# Antibody Fv designs against UDP-N-acetylglucosamine 2-epimerase

The surface covered by this antibody Fv was a patch of helices and adjoining loops, mixing charged, polar and hydrophobic side chains, on UDP-N-acetylglucosamine 2-epimerase from a hydrothermal vent metagenome. All structures were computer models, and all effects on binding were predicted from them rather than measured.

Target sequence: MLGPVRQEVLSGYSNKSKFDKLNTKLKYFEDTQIVDDDYVQAATFSNTCRSKGVQGSHIDFLICAVAFRLKSEIFTTDNDFSYYEKHIPIQLFKM

Starting Fv: VH: QVQLVESGGGLVKPGGSLRLSCVSSGFEFRLYYMSWVRQAPGGGLEWVANIRSYPSSTYYVDSVKGRFTSSRDNTKNSLFLQLNSLRAEDTGIYYCTREEITEYNWGQGTLVTVSS VL: DVVLTQSPLSLPVILGQPASISCRSSQSLVDKYGNTYFNWFQQRPGQSPRRLIYKVSERASGVPERFSGSGSGTDFTLEISRVEAEDVGIYYCMQTTGDKYTFGQGTKVEIK

The two are predicted to dock like this:
Amino acid sequence: MLGPVRQEVLSGYSNKSKFDKLNTKLKYFEDTQIVDDDYVQAATFSNTCRSKGVQGSHIDFLICAVAFRLKSEIFTTDNDFSYYEKHIPIQLFKM
Amino acid sequence: QVQLVESGGGLVKPGGSLRLSCVSSGFEFRLYYMSWVRQAPGGGLEWVANIRSYPSSTYYVDSVKGRFTSSRDNTKNSLFLQLNSLRAEDTGIYYCTREEITEYNWGQGTLVTVSS
Amino acid sequence: DVVLTQSPLSLPVILGQPASISCRSSQSLVDKYGNTYFNWFQQRPGQSPRRLIYKVSERASGVPERFSGSGSGTDFTLEISRVEAEDVGIYYCMQTTGDKYTFGQGTKVEIK
Repeated sequence: MLGPVRQEVLSGYSNKSKFDKLNTKLKYFEDTQIVDDDYVQAATFSNTCRSKGVQGSHIDFLICAVAFRLKSEIFTTDNDFSYYEKHIPIQLFKM
Repeated sequence: QVQLVESGGGLVKPGGSLRLSCVSSGFEFRLYYMSWVRQAPGGGLEWVANIRSYPSSTYYVDSVKGRFTSSRDNTKNSLFLQLNSLRAEDTGIYYCTREEITEYNWGQGTLVTVSS
Repeated sequence: DVVLTQSPLSLPVILGQPASISCRSSQSLVDKYGNTYFNWFQQRPGQSPRRLIYKVSERASGVPERFSGSGSGTDFTLEISRVEAEDVGIYYCMQTTGDKYTFGQGTKVEIK
């Protein structure tokens, strides 16, 4: 079985509301343990991306920090992560 | 091109101290966890320490706990290992390393010799 | 702590023939998310080590296809399908589970 080690992040492609996107991302953490170091790493990732003109939500960078600690690829349909990947050490899953 | 350059090794008597440094380039040092690995005479590799990016949580192999302290200065792209109360069995080549999913980078190492 | 035990510790090989190295872990290296943090390293004479295999079976960039890794849980194998002269050196398994890492003892590979 491939993929049990991959972190999966699903986001809405809908133009409806930021709430639906946020809710989808919050469900990622229902199955994932977050440690204190992840919050600091997420802030560092956020600051790094922002210094390069790339904005993202706090939850996006927390997802990145957890994936970084777990040495896992991120599986997502959210195009924002492709911009983060240019500046921070995450890897997106590719078929 | 990731570069890791260790320095600070030398000859020291048992009970003495040394401070090892590792200067990095070619990547954003402050984003990465770093490690120290040593190689005994005869070839055995031993992981010595891990240090996270910030705050700098540190983890050590039991044989050096309380004697060695790892630290980092993210503004200088530098990793440090303070070696105290050195013993003959601490003799070896000390490497700094960087781990990520697909890469594991090594420096050239610095030799520590603990001998009477 | 996790102990990794390599077998054999010395491996004379014949050019062009297959070779195999085993590594056994004292406990499972699979975390609760299904990740297996098992690696193989090669150290050629006079060089720093380099990673050959990560996550049990993934070849690192630039590693020839003749190297393959396999295994599960506690038992892992590195295979060289056809040994070449440049494969001489010492091979180490390494686990990077959690906050503390361990190496195996090393296997010295020499041409007969």

HC and LC mark the binder's heavy and light chains, and residues with neither label belong to the target. Numbering is sequential along each chain.

Design 1. Glutamine went in place of HC Tyr32, which rested against target Pro89, and tryptophan in place of LC Tyr101, which hydrogen-bonded to target Lys71. Next to the starting Fv, this variant was predicted to bind far worse. It had no reliable pose, and the damage could not be assigned to either swap.

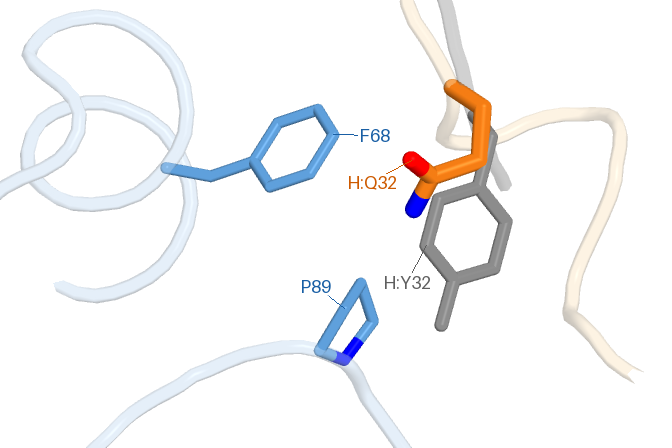
Glutamine (orange) in place of HC Tyr32 (gray), overlaid on the earlier pose, with target Phe68 and Pro89 (blue). Only one of the repeated predictions is pictured each time, with dashes for its possible hydrogen bonds; some don't hold up in repeat predictions, and the text doesn't count them.

Design 2. This design had aspartate in place of HC Tyr54, which lay against Val40, and tyrosine in place of LC Lys32, which hydrogen-bonded to Gln33. The pair was expected to render the Fv far less potent at binding. Its placement was uncertain. Aspartate may have been repelled by nearby Asp37, but neither swap was tested alone.

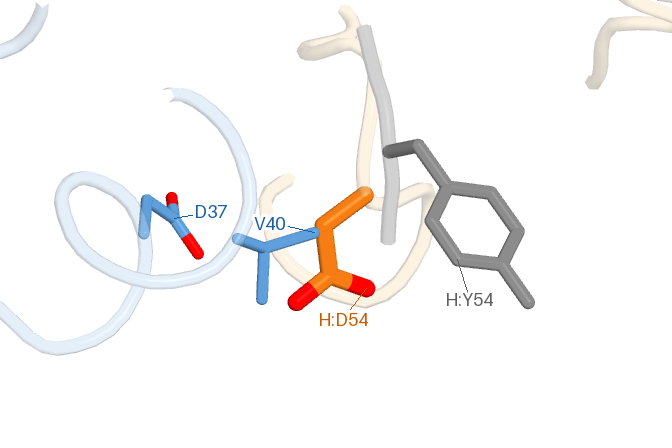
Aspartate in place of HC Tyr54, overlaid on the earlier pose, with target Asp37 and Val40.

Design 3. Leucine went in place of HC Ile101, which touched Lys71, Ser72 and Gln91 from CDR-H3. The swap was computed to be roughly binding-neutral and was not kept. Leucine met the same three residues, as suited a side chain of similar size and character. Elsewhere, HC Thr102 gained contact with Gln91, while LC Lys55 lost its hydrogen bond to the Lys71 backbone.

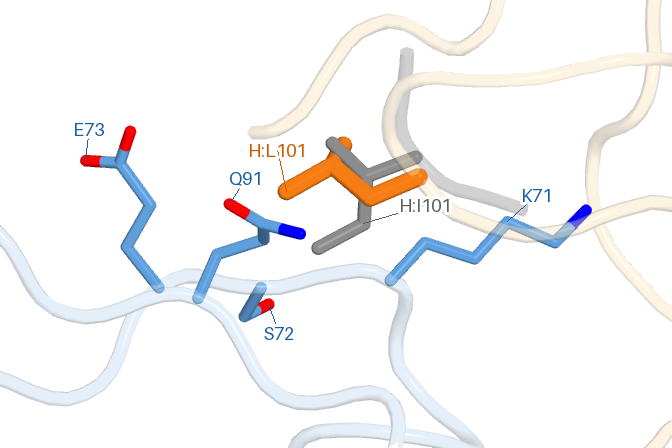
Leucine in place of HC Ile101, with target Lys71, Ser72, Glu73 and Gln91.

Design 4. Valine in place of LC Thr96 and arginine in place of LC Tyr101 changed two CDR-L3 residues that both hydrogen-bonded to Lys71. The predicted result was a large loss relative to the starting Fv. No dependable pose emerged. Removing two hydroxyls while bringing a positive charge near the lysine was a plausible cause.

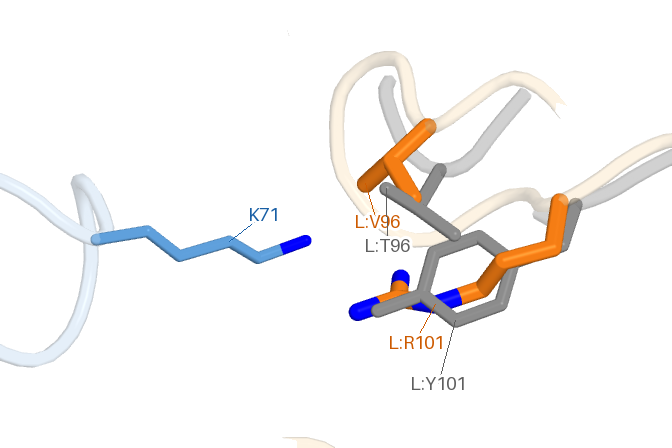
Arginine in place of LC Tyr101 and valine in place of LC Thr96, overlaid on the earlier pose, with target Lys71.

Design 5. The only swap was serine in place of HC Tyr54, the CDR-H2 residue lying against Val40. Modelled affinity moved sharply downward, and the Fv could not be placed with confidence. In this background, the tyrosine ring apparently gave support that a small polar side chain could not replace.

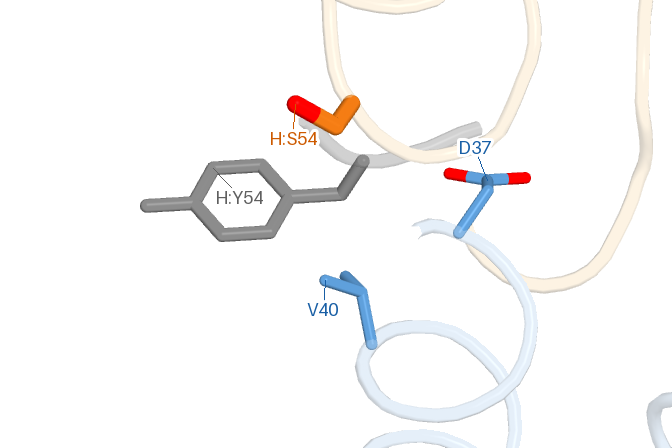
Serine in place of HC Tyr54, with target Asp37 and Val40.

Design 6. Methionine went in place of HC Leu31, which nestled against Phe45, Ile88 and Pro89 while its backbone hydrogen-bonded to Gln41. Glycine went in place of LC Tyr33, which touched Leu70 and hydrogen-bonded to the Gln33 backbone. Together they made the Fv a poorer predicted binder than the start. The pose was unresolved; a looser hydrophobic fit or a more flexible CDR-L1 could have been responsible.

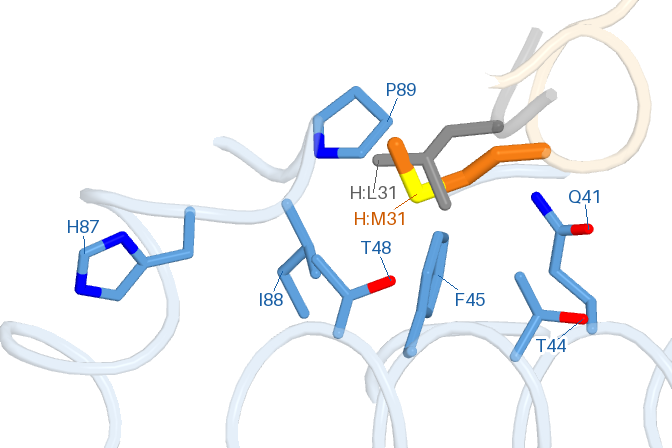
Methionine in place of HC Leu31, with target Gln41, Phe45, Ile88, Pro89 and their neighbours.

Design 7. Asparagine went in place of HC Thr102, which grazed Gln91, and threonine in place of LC Tyr33, the partner of Gln33 and Leu70. Next to the start, the variant was predicted to bind about equally well, and it was set aside. Asparagine still grazed Gln91, and threonine only brushed Leu70 and Ser72. HC Tyr33 and HC Arg52 met Arg69, the latter bringing like charges close, and LC Lys55 lost its bond to Lys71. The ring at LC position 33 seemed dispensable.

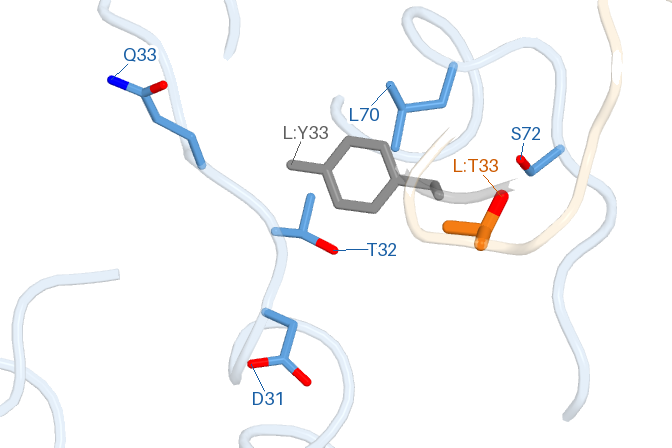
Threonine in place of LC Tyr33, with target Asp31, Thr32, Gln33, Leu70 and Ser72.

Design 8. Arginine went in place of HC Leu31, on the patch of Phe45, Ile88 and Pro89, and tyrosine in place of HC Glu99, which formed a salt bridge with Lys71. In the prediction, these swaps rendered the Fv far less potent at binding than the start. No trustworthy pose was found. Either putting a charge on a hydrophobic patch or removing an ion pair could have been costly.

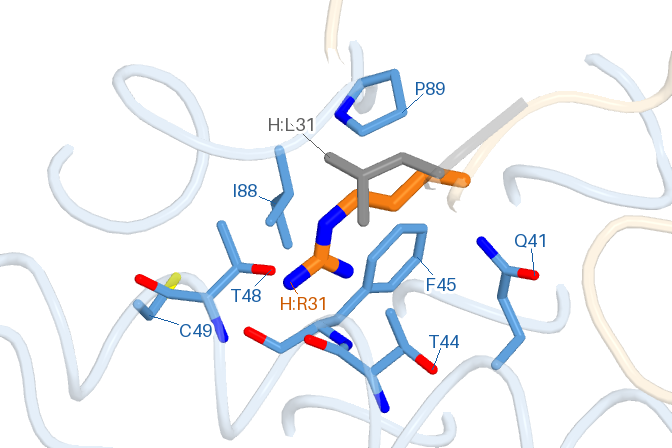
Arginine in place of HC Leu31, overlaid on the earlier pose, with target residues including Gln41, Phe45, Ile88 and Pro89.

Design 9. Histidine went in place of LC Tyr37, a CDR-L1 residue that leaned on Leu70 and Lys71 and hydrogen-bonded to the Leu70 backbone. The swap greatly helped predicted binding, and this became the best design so far. Histidine kept only the Lys71 contact, while HC Tyr33 reached Arg69 and HC Arg52 drew near that like charge. The contacts did not readily explain so large a gain, although a smaller ring may have let the Fv seat better.

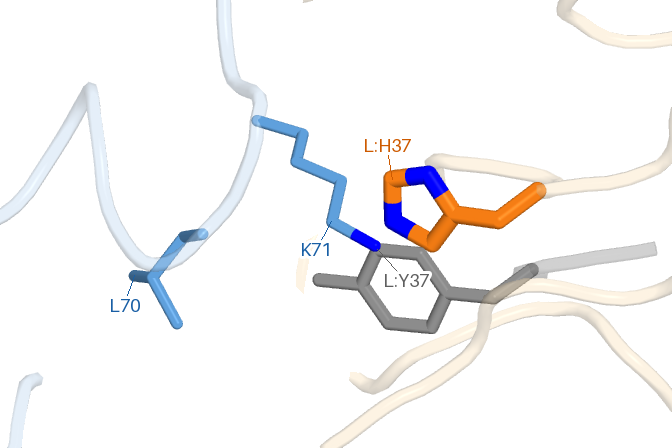
Histidine in place of LC Tyr37, with target Leu70 and Lys71.

Design 10. Arginine went in place of HC Thr102, which scarcely reached Gln91. The computed result was approximate parity with design 9, and threonine stayed. Arginine both lay against Gln91 and hydrogen-bonded to it, but the cost of ordering a long, well-solvated side chain may have cancelled the benefit.

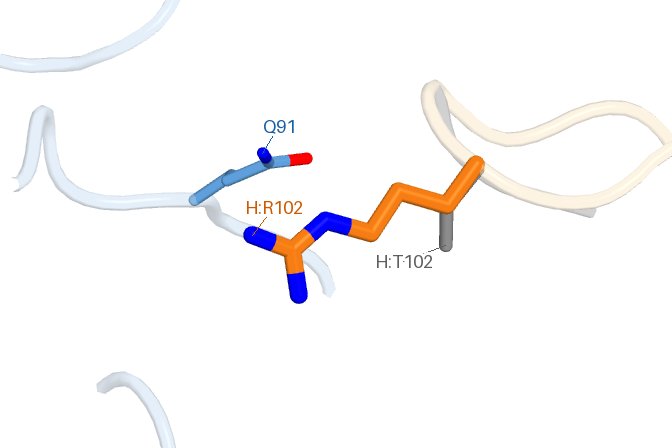
Arginine in place of HC Thr102, with target Gln91.

Design 11. Leucine went in place of both HC Ile101, which touched Lys71, Ser72 and Gln91, and LC Tyr33, which by then touched only Leu70. Predicted affinity moved upward from design 9, and both swaps were carried forward. HC Leu101 retained Lys71 and Gln91, LC Leu33 spanned Thr32 and Leu70, and LC His37 gained a hydrogen bond to the Leu70 backbone. A snugger CDR-L1 was one possible reason. The HC swap had been neutral in design 3, but in another background, so the credit stayed with the pair.

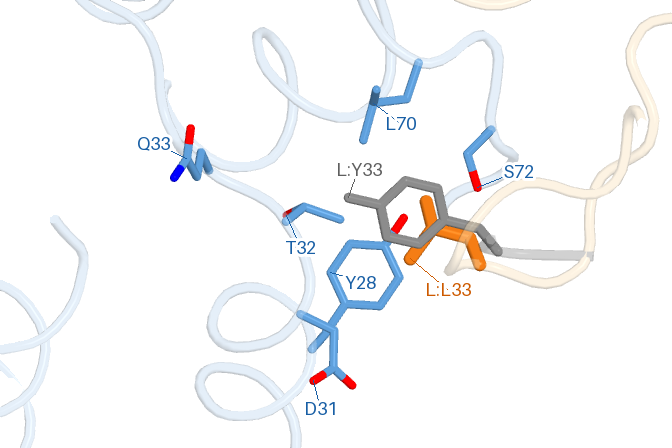
Leucine in place of LC Tyr33, with target Thr32, Gln33, Leu70 and their neighbours.

Design 12. Serine in place of HC Tyr54, still against Val40, was combined with leucine in place of LC Phe38, which had no consistent target contact. Relative to design 11, the pair made the Fv a better predicted binder, and this became the best design so far. HC Ser54 and HC Ser53 each hydrogen-bonded to Asp37 through backbone and side chain, and HC Ser53 took over the Val40 contact. These gains apparently outweighed losing the HC Arg52 salt bridge to Asp37 and the HC Arg30 hydrogen bond to Thr48. LC Leu38 made no lasting target contact either. Given the large loss in design 5, the serine's effect probably depended on LC Leu38, the swaps retained earlier, or both.

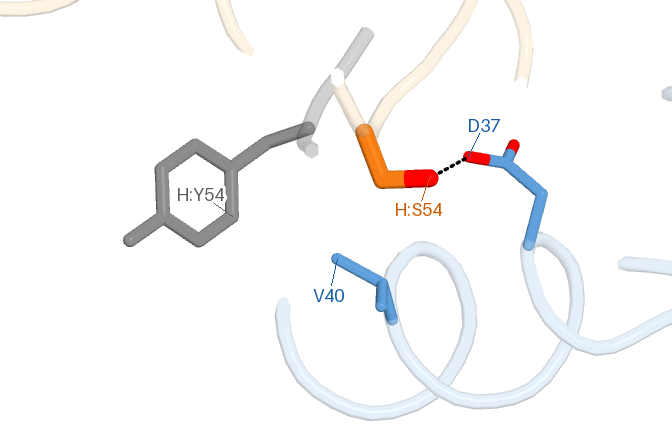
Serine in place of HC Tyr54, with target Asp37 and Val40.

Design 13. Valine went in place of LC Leu33, which spanned Thr32 and Leu70. Next to design 12, the variant was expected to bind about equally well, and leucine stayed. Valine held on to Leu70 and traded Thr32 for Val5, seemingly an even exchange.

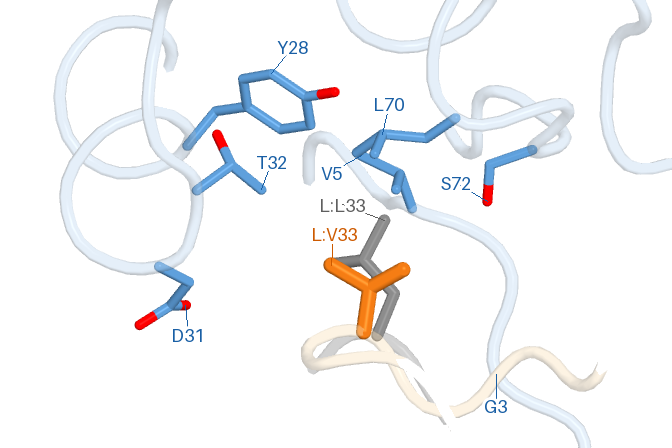
Valine in place of LC Leu33, with target residues including Val5, Thr32 and Leu70.

Design 14. Alanine went in place of LC His37, which hydrogen-bonded to the Leu70 backbone and rested on Lys71. This was predicted to render the Fv less potent at binding than design 12. Alanine lost the bond and only skimmed Lys71. Taken with design 9, this suggested a site where tyrosine was too bulky and alanine too short.

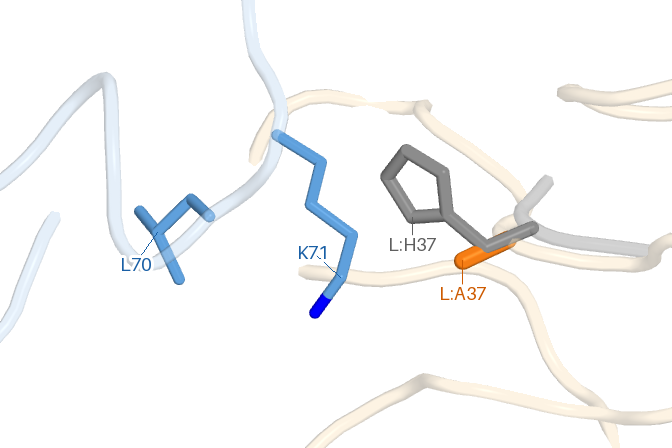
Alanine in place of LC His37, with target Leu70 and Lys71.

Design 15. Phenylalanine went in place of LC Tyr101, a hydrogen-bond partner of Lys71. Against design 12, the swap was modelled as about binding-neutral and was not adopted. Phenylalanine had no persistent target contact, and HC Glu100 lost its contact with Phe68. The hydroxyl appeared expendable here, perhaps because Lys71 had other partners.

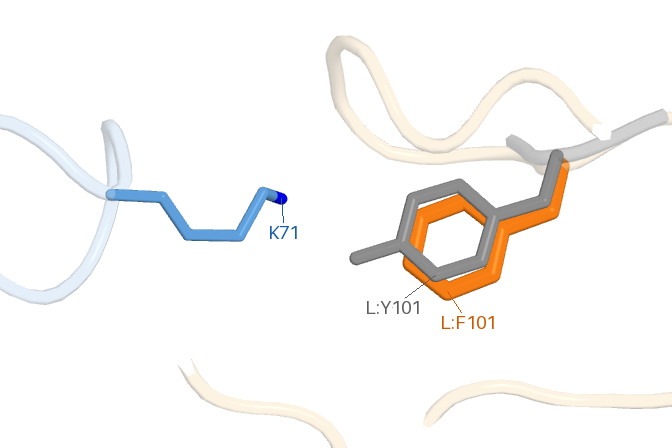
Phenylalanine in place of LC Tyr101, with target Lys71.

Design 16. Serine went in place of LC Leu33, which lay against Thr32 and Leu70. The predicted result was near parity with design 12, which remained the best design so far. Serine made only glancing contact with Leu70 and Ser72, suggesting that hydrophobic packing at this position contributed little in this background.

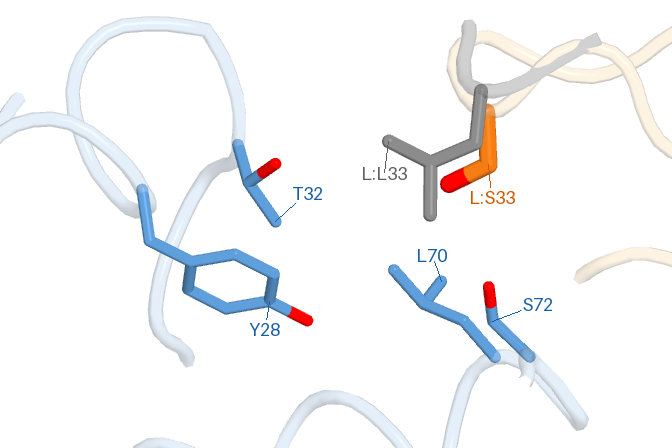
Serine in place of LC Leu33, with target Tyr28, Thr32, Leu70 and Ser72.

Design 17. Phenylalanine went in place of HC Leu101, which touched Lys71 and Gln91. Computed affinity hardly moved from that of design 12, and leucine stayed. The ring additionally reached Ser72 and Glu73, and LC Thr96 gained a hydrogen bond to Lys71, while HC Glu100 lost Phe68. The site seemed to accommodate extra bulk without rewarding it.

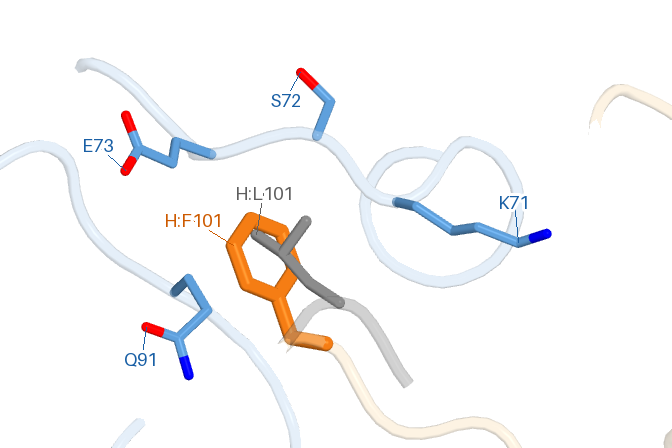
Phenylalanine in place of HC Leu101, with target Lys71, Ser72, Glu73 and Gln91.

Design 12 was the best overall and was predicted to bind far better than the start, with a confidently modelled interface. Its new residues were HC Ser54, HC Leu101, LC Leu33, LC His37 and LC Leu38.

Final Fv: VH: QVQLVESGGGLVKPGGSLRLSCVSSGFEFRLYYMSWVRQAPGGGLEWVANIRSSPSSTYYVDSVKGRFTSSRDNTKNSLFLQLNSLRAEDTGIYYCTREELTEYNWGQGTLVTVSS VL: DVVLTQSPLSLPVILGQPASISCRSSQSLVDKLGNTHLNWFQQRPGQSPRRLIYKVSERASGVPERFSGSGSGTDFTLEISRVEAEDVGIYYCMQTTGDKYTFGQGTKVEIK

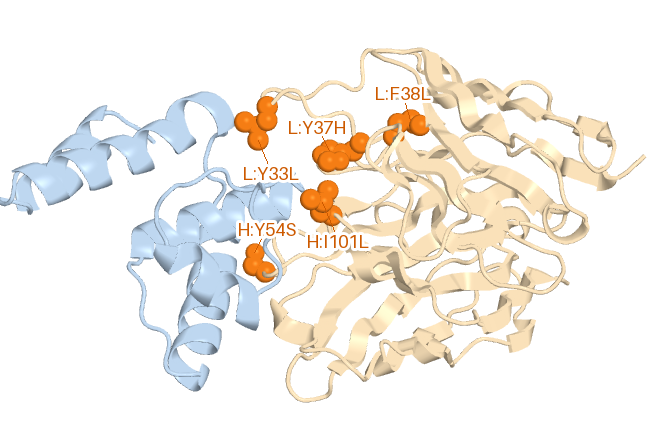
The whole final complex, with the target pale blue, the binder pale orange and side chains that differ from the start as orange spheres.

The predictions favored a binder that surrounded target Lys71 with an acid at HC Glu99, a backbone hydrogen bond from LC Thr96 and a compact polar ring at LC His37, the only swap to give a gain on its own. On the hydrophobic surface, the favored design set HC Leu31 against Phe45 and Pro89, HC Tyr32 against Pro89 and HC Tyr33 against Phe68, although none was varied alone. At Asp37 it offered small hydrogen-bond donors, HC Ser53, HC Ser54 and HC Ser57, with HC Ser54 favored only alongside the other retained swaps.

Other positions were permissive. HC position 101 accepted isoleucine, leucine or phenylalanine, LC position 33 accepted leucine, valine or serine, and LC position 101 accepted tyrosine or phenylalanine. Added contacts at HC position 102 brought no clear benefit. The predictions argued against alanine or tyrosine at LC position 37 and against serine alone at HC position 54. On the weaker evidence of paired swaps, they also disfavored a charge at HC position 31, an acid beside Asp37, loss of the HC Tyr32 ring, and removing the acid or adding bulk or positive charge where HC Glu99 and CDR-L3 met Lys71.